Minibinder design against Ethylene-overproduction protein 1-like

The target is Ethylene-overproduction protein 1-like from Mesangiospermae, or possibly one domain of it.

Target sequence: MATLLDPLRTYPYRYRAAVLMDDHKETEAIEELSKALAFKPDLQLLHLRAAFYDSMGVSAEAIRDCKAALSLDPNQKDSIDLYNKARDPQP

Starting binder sequence: SLAEQMPRLVARTLLRHAPTPESRRRLRARSLDERAAIIRRVVAENPDLDNRALIRKLEAPFGPISRLAQAIAATYFDYVRALRAQ

The two are predicted to dock like this:
């Protein structure tokens, strides 16, 4: 079995985190994503956690997760865009 | 199942985080299930579109979508792609 796990195995964590974020339980949402990432770095989980940190106004953490996602795939457009937004927010 | 739950979550999130009053009005004009059905249909009918293009398709009926809601919607888009890859 390859070390890159089927992304379907992370989707219960993504779903729960999204429900929590939608309910404004921001810290709990971050904790769900972090539990999943503790098993293995995952491009989509890192980008999602970055987007959550960005929505919370916590730019340093959003930048760190974007950098981690870009180290896995330097060409992922969503992480590039969020990285640029988090570094230089525009009204 | 996640296939059924995620489009309903996206439909709810679109409204709860609607960035403008007009976007909120357009979303409220439909039930949760009607929004979810539109989301499922757009994703099903456009298997080759990337996440940005799928968001643009959804903005036609729903108006502007917040960055947070786009990220949550992208989770569903990626899930459907992963199912197709099985």
């Amino acid at each position: 079995m390859a070390t890159l796990l089927d992304p379907l195995r992370t989707y219960p964590y993504r779903y729960r985190a999204a429900v929590l974020m939608d309910d404004h339980k921001e810290t709990e949402a971050i904790e769900e994503l972090s539990k999943a990432l503790a098993f293995k770095p995952d491009l989509q989980l890192l980008h999602l956690r970055a987007a959550f940190y960005d929505s919370m106004g916590v730019s340093a953490e959003a930048i760190r997760d974007c950098k981690a996602a870009l180290s896995l795939d330097p060409n992922q457009k969503d992480s590039i865009d969020l990285y640029n937004k988090a570094r230089d927010p525009q009204p | 199942s996640l296939a059924e739950q995620m489009p309903r979550l996206v439909a709810r999130t679109l409204l709860r985080h609607a960035p403008t009053p007009e976007s909120r009005r357009r979303l409220r004009a439909r039930s949760l299930d009607e929004r979810a059905a539109i989301i499922r249909r757009v994703v099903a009918e456009n298997p080759d579109l990337d996440n940005r293009a799928l968001i643009r398709k959804l903005e036609a009926p729903f108006g502007p979508i917040s960055r947070l809601a786009q990220a949550i919607a992208a989770t569903y888009f990626d899930y459907v792609r992963a199912l197709r890859a099985q």

Nothing here has been tested at the bench, so all structures and effects on binding are computed predictions.

The first mutant changes threonine 13 to serine in the binder's helix 1, and the modelled interface improves. Both side chains hydrogen-bond to the target's Asp22, so that contact does not explain the gain. Elsewhere, binder Thr75 shifts from the target's Tyr11 and Arg14 to Leu48. This mutant becomes the parent sequence, the best design so far and the one against which the next is judged.

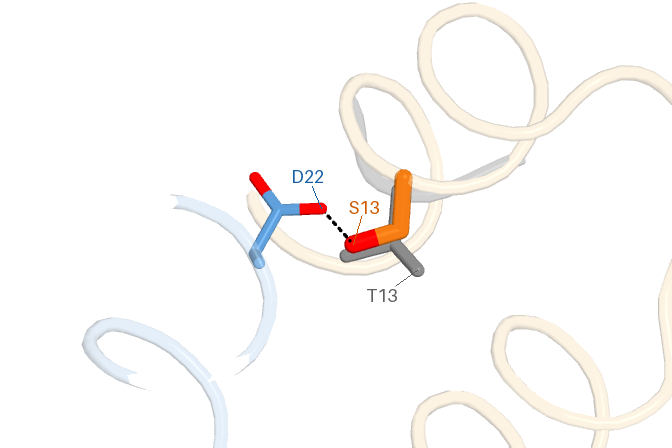
Threonine 13 to serine beside target Asp22, with the old side chain gray, the new one orange and the target blue. Each close-up shows one of several predicted models, with close polar atoms joined by dashes; the description keeps to bonds found in a majority of the models.

Replacing tyrosine 79 with phenylalanine, in helix 5, ranks higher than the parent sequence. Either ring lies against the target's Leu8 and Tyr11, and this largely nonpolar spot may suit a ring without a hydroxyl. Phe79 is carried forward.

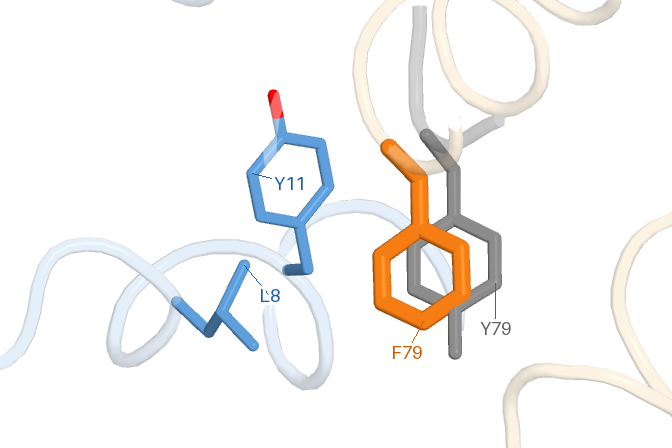
Tyrosine 79 to phenylalanine, with target Leu8 and Tyr11.

With alanine 71 to valine, also in helix 5, the modelled interface deteriorates. Alanine only grazes the target's His47, Leu48 and Ala51, whereas valine presses on Ala51 and Phe52. Binder Leu68 loses its own contact with that phenylalanine, which suggests that the added bulk gets in a neighbour's way. Ala71 stays.

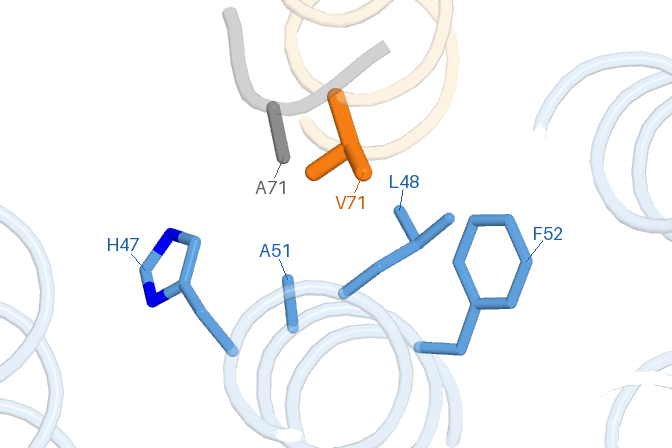
Alanine 71 to valine, with target His47, Leu48, Ala51 and Phe52.

A mutant combining glutamine 5 to arginine, leucine 9 to phenylalanine and alanine 82 to valine ranks far lower and is dropped. In helix 1, Arg5 hardly reaches the target's Tyr15, on which glutamine rests, while Phe9 keeps leucine's contacts with target Tyr15, Ala18 and Val19 and adds Asp22. In helix 5, Val82 meets target Pro7 and Leu8 instead of Tyr11, and binder Ile72 comes away from target Phe52. Larger side chains may disturb the fit, but no single replacement can be blamed.

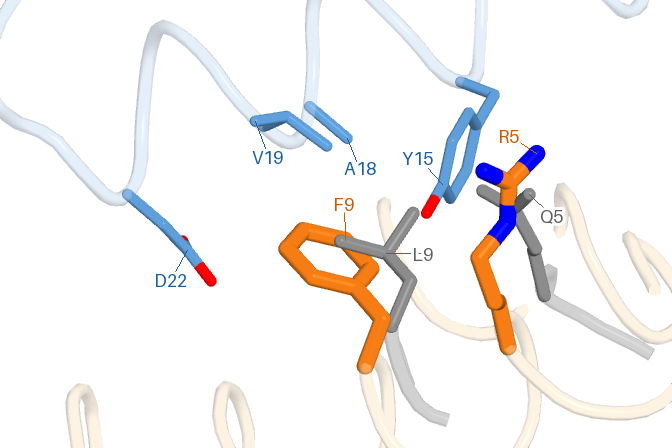
Leucine 9 to phenylalanine and glutamine 5 to arginine, with target Tyr15, Ala18, Val19 and Asp22.

Changing leucine 49 to aspartate leaves the ranking about where it is. Neither residue makes a lasting contact with the target from this binder loop, which probably explains why the new charge matters so little. The parent sequence keeps Leu49.

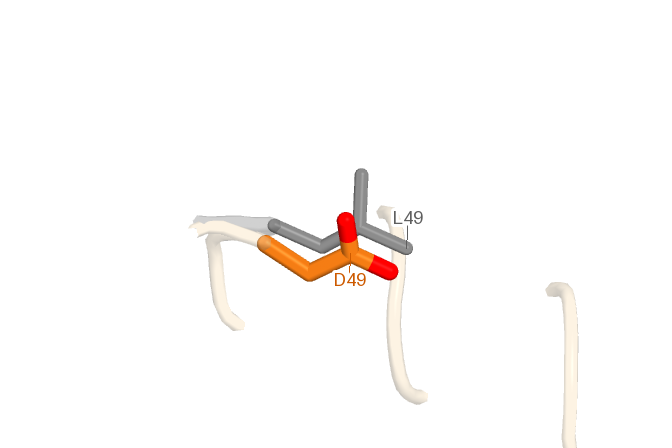
Leucine 49 to aspartate, with no target residue near enough to show.

Glutamine 5 to aspartate, in helix 1, ranks about level with the parent sequence and is not adopted. The shorter side chain still rests on the target's Tyr15. Binder Arg12 loses its salt bridge to target Asp23, apparently at little cost.

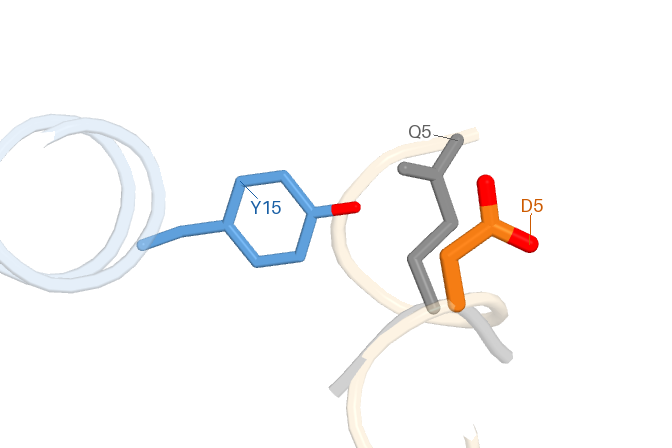
Glutamine 5 to aspartate, with target Tyr15.

When arginine 16 to lysine, aspartate 78 to asparagine and phenylalanine 79 to asparagine are made together, the modelled interface deteriorates sharply. In helix 1, Lys16 keeps the hydrogen bond to the backbone of target Asp22 but no longer lies against that residue. In helix 5, Asn78 trades a backbone hydrogen bond with target Tyr11 for a hydrogen bond to Gln44, and Asn79 touches target Tyr11 but not Leu8. Losing the nonpolar cover on Leu8 is a plausible cause, though the three effects cannot be separated. None of the replacements is kept.

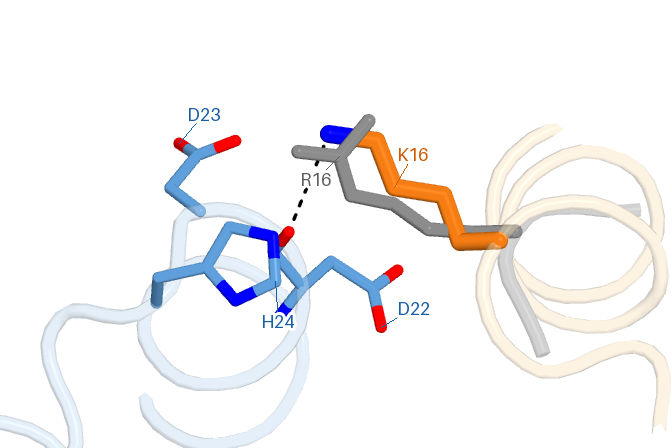
Arginine 16 to lysine, with target Asp22, Asp23 and His24.

The next mutant carries serine 13 to threonine, arginine 52 to aspartate and phenylalanine 79 to tyrosine, and it ranks lower. In the binder's helix 4, Arg52 leans on target Lys77 and forms salt bridges with target Asp78 and Asp81, while aspartate finds no stable partner in that acidic patch. The other two replacements undo the earlier gains while keeping their own contacts, so the charge reversal may be only part of the cause. The parent sequence stands.

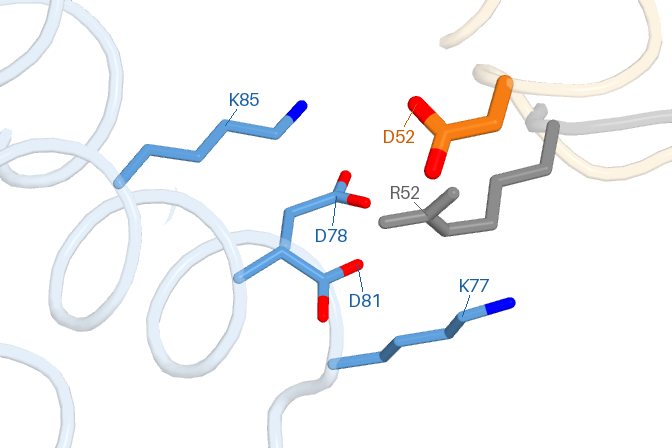
Arginine 52 to aspartate, with target Lys77, Asp78, Asp81 and Lys85.

Isoleucine 72 to valine, in helix 5, ranks far lower. Isoleucine spans the target's Ala18 and Phe52, but valine, one carbon smaller, reaches only Ala18. It probably leaves a gap in a nonpolar part of the interface, and it is rejected.

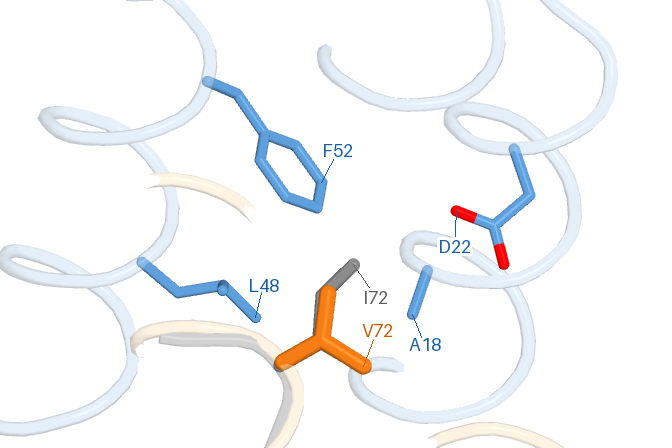
Isoleucine 72 to valine, with target Ala18, Asp22, Leu48 and Phe52.

With arginine 52 to asparagine, isoleucine 72 to leucine and threonine 75 to methionine, the modelled interface improves. Binder Asn52 swaps arginine's salt bridges for a hydrogen bond to target Asp81, and Leu72 still spans target Ala18 and Phe52. Further along helix 5, where threonine touches only the target's Arg14, Met75 lies among Tyr11, Arg14, Tyr15, Ala18 and Leu48 and makes a backbone hydrogen bond with Tyr11. Binder Leu9, Arg16 and His17 also gain interactions with target Asp22. Methionine's reach is an attractive explanation, but this mutant does not isolate it. All three replacements enter the parent sequence.

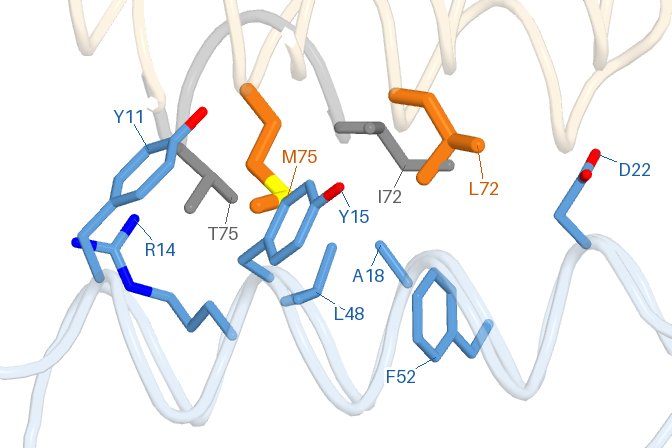
Threonine 75 to methionine and isoleucine 72 to leucine, with target Tyr11, Arg14, Tyr15, Ala18, Asp22, Leu48 and Phe52.

Changing leucine 68 to glutamine in helix 5 sends the design far down the ranking. Leucine sits against the target's Met21 and Phe52, and with glutamine the binder can no longer be placed reliably on the target. There are no new contacts to interpret, but a polar amide is likely a poor match for those greasy side chains. Leu68 is retained.

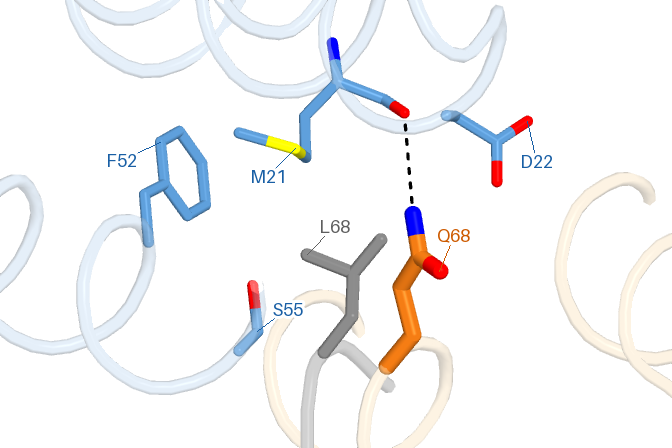
Leucine 68 to glutamine, with target Met21, Asp22, Phe52 and Ser55.

On changing methionine 75 to isoleucine, the modelled interface deteriorates markedly. Isoleucine still touches the target's Tyr11 and Leu48 but gives up Arg14, Tyr15, Ala18 and the backbone hydrogen bond. Both residues are nonpolar and similar in size, so the site appears to favor a long, flexible chain over one branched near the backbone. Met75 stays.

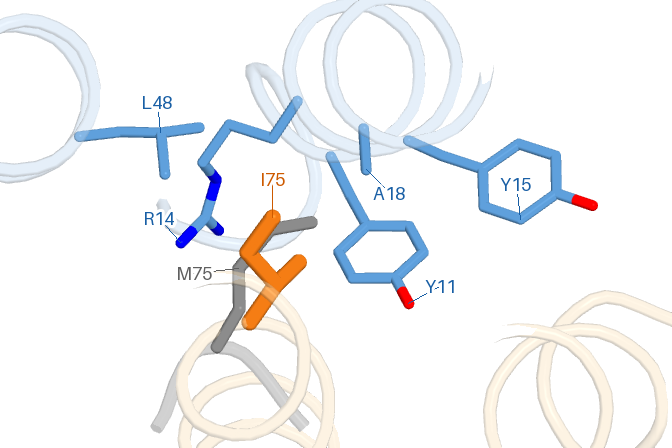
Methionine 75 to isoleucine, with target Tyr11, Arg14, Tyr15, Ala18 and Leu48.

Together, leucine 2 to glutamine, leucine 68 to asparagine and leucine 72 to glutamine rank far below the parent sequence. Leu2 in helix 1 normally covers the target's Tyr11 and Tyr15, while the two leucines in helix 5 cover its Ala18, Met21 and Phe52. With amides in their place, no trustworthy arrangement of the complex emerges. A polar residue at position 68 alone has the same effect, so this says little about the other two positions. The mutant is discarded.

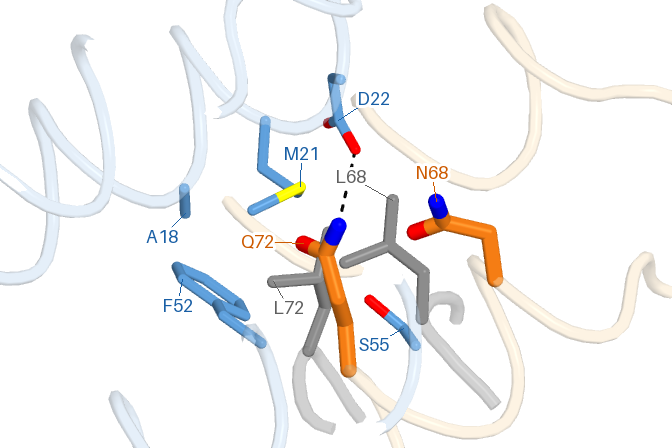
Leucine 68 to asparagine and leucine 72 to glutamine, with target Ala18, Met21, Asp22, Phe52 and Ser55.

Asparagine 52 to aspartate, in helix 4, ranks lower. The shape hardly changes, but a hydrogen bond to the target's Asp81 gives way to two negative charges close together. Repulsion is the likely cost, in keeping with the earlier mutant carrying aspartate here. Asn52 remains.

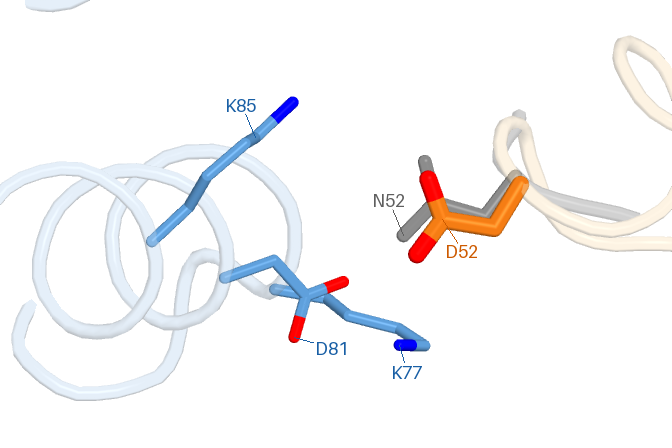
Asparagine 52 to aspartate, with target Lys77, Asp81 and Lys85.

After phenylalanine 79 to leucine, the modelled interface is essentially unchanged. Leucine covers the target's Leu8 and Tyr11 as the ring does, suggesting that nonpolar bulk matters more than aromaticity in this part of helix 5. The parent sequence keeps Phe79.

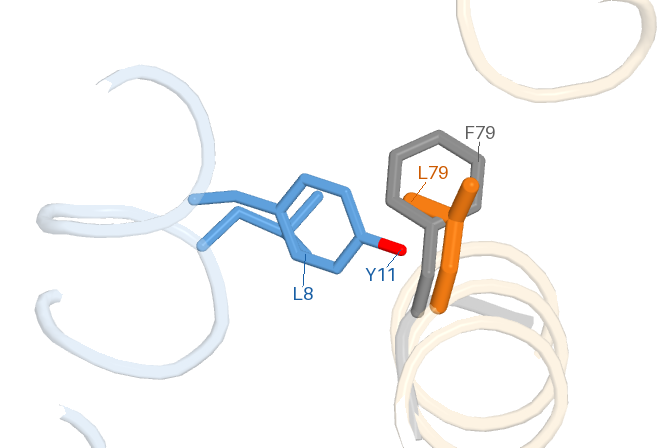
Phenylalanine 79 to leucine, with target Leu8 and Tyr11.

The mutant with leucine 72 to methionine ranks much lower. Methionine keeps the contacts with target Ala18 and Phe52 and adds Met21, so its own contacts do not account for the drop. However, binder His17 loses target Asp22 and His24, and binder Arg67 no longer lies against target Asp54. The longer side chain may shift how the helices sit, and it is not kept.

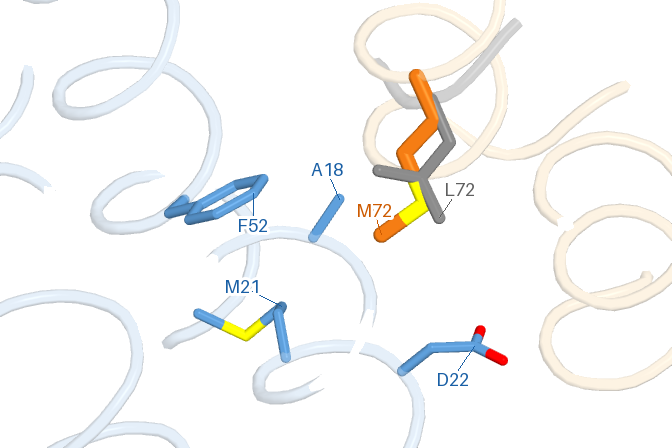
Leucine 72 to methionine, with target Ala18, Met21, Asp22 and Phe52.

With leucine 9 to histidine in helix 1, the modelled interface deteriorates severely. Histidine stays on the target's Tyr15 and Ala18 and hydrogen-bonds to Asp22, but loses Val19. Binder Arg12 also loses its salt bridge to Asp22, and binder His17 parts from target His24 and the Asp22 backbone. The polar ring seems to fit the nonpolar patch poorly and to unsettle its neighbours. Leu9 stays.

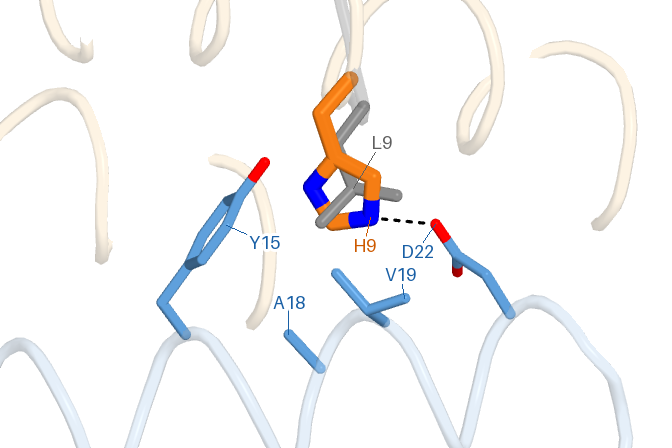
Leucine 9 to histidine, with target Tyr15, Ala18, Val19 and Asp22.

The best design overall carries threonine 13 to serine, arginine 52 to asparagine, isoleucine 72 to leucine, threonine 75 to methionine and tyrosine 79 to phenylalanine. It ranks far higher than the starting design, and its interface is predicted with confidence.

Final binder sequence: SLAEQMPRLVARSLLRHAPTPESRRRLRARSLDERAAIIRRVVAENPDLDNNALIRKLEAPFGPISRLAQALAAMYFDFVRALRAQ

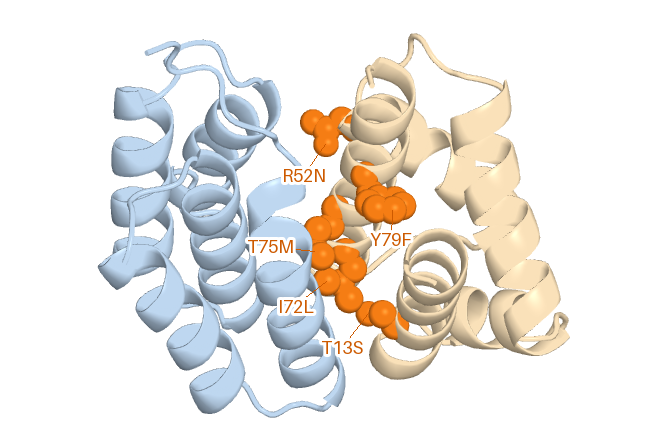
The final complex, with the target pale blue, the binder pale orange and side chains that differ from the start as orange spheres.

Against this target, the predictions favor a closely fitted nonpolar face built from binder helices 1 and 5. Leu68 covers the target's Met21 and Phe52, leucine or isoleucine at position 72 spans its Ala18 and Phe52, and Leu9 lies over its Tyr15, Ala18 and Val19. Position 75 does best with methionine, which reaches from target Tyr11 and Tyr15 across to Leu48, and position 79 accepts phenylalanine or leucine against target Leu8 and Tyr11. Around this core, the favored design surrounds target Asp22 with Arg12, Ser13, Arg16 and His17, and offers target Asp81 a neutral hydrogen-bond partner in Asn52.

The predictions argue against polar residues at binder positions 9 and 68, a negative charge at 52, valine in place of the small Ala71, and isoleucine at 75. Shape appears to matter as much as greasiness, since both the shorter valine and the longer methionine fare badly at 72. Positions 5 and 49 are more forgiving, each accepting aspartate with little predicted effect.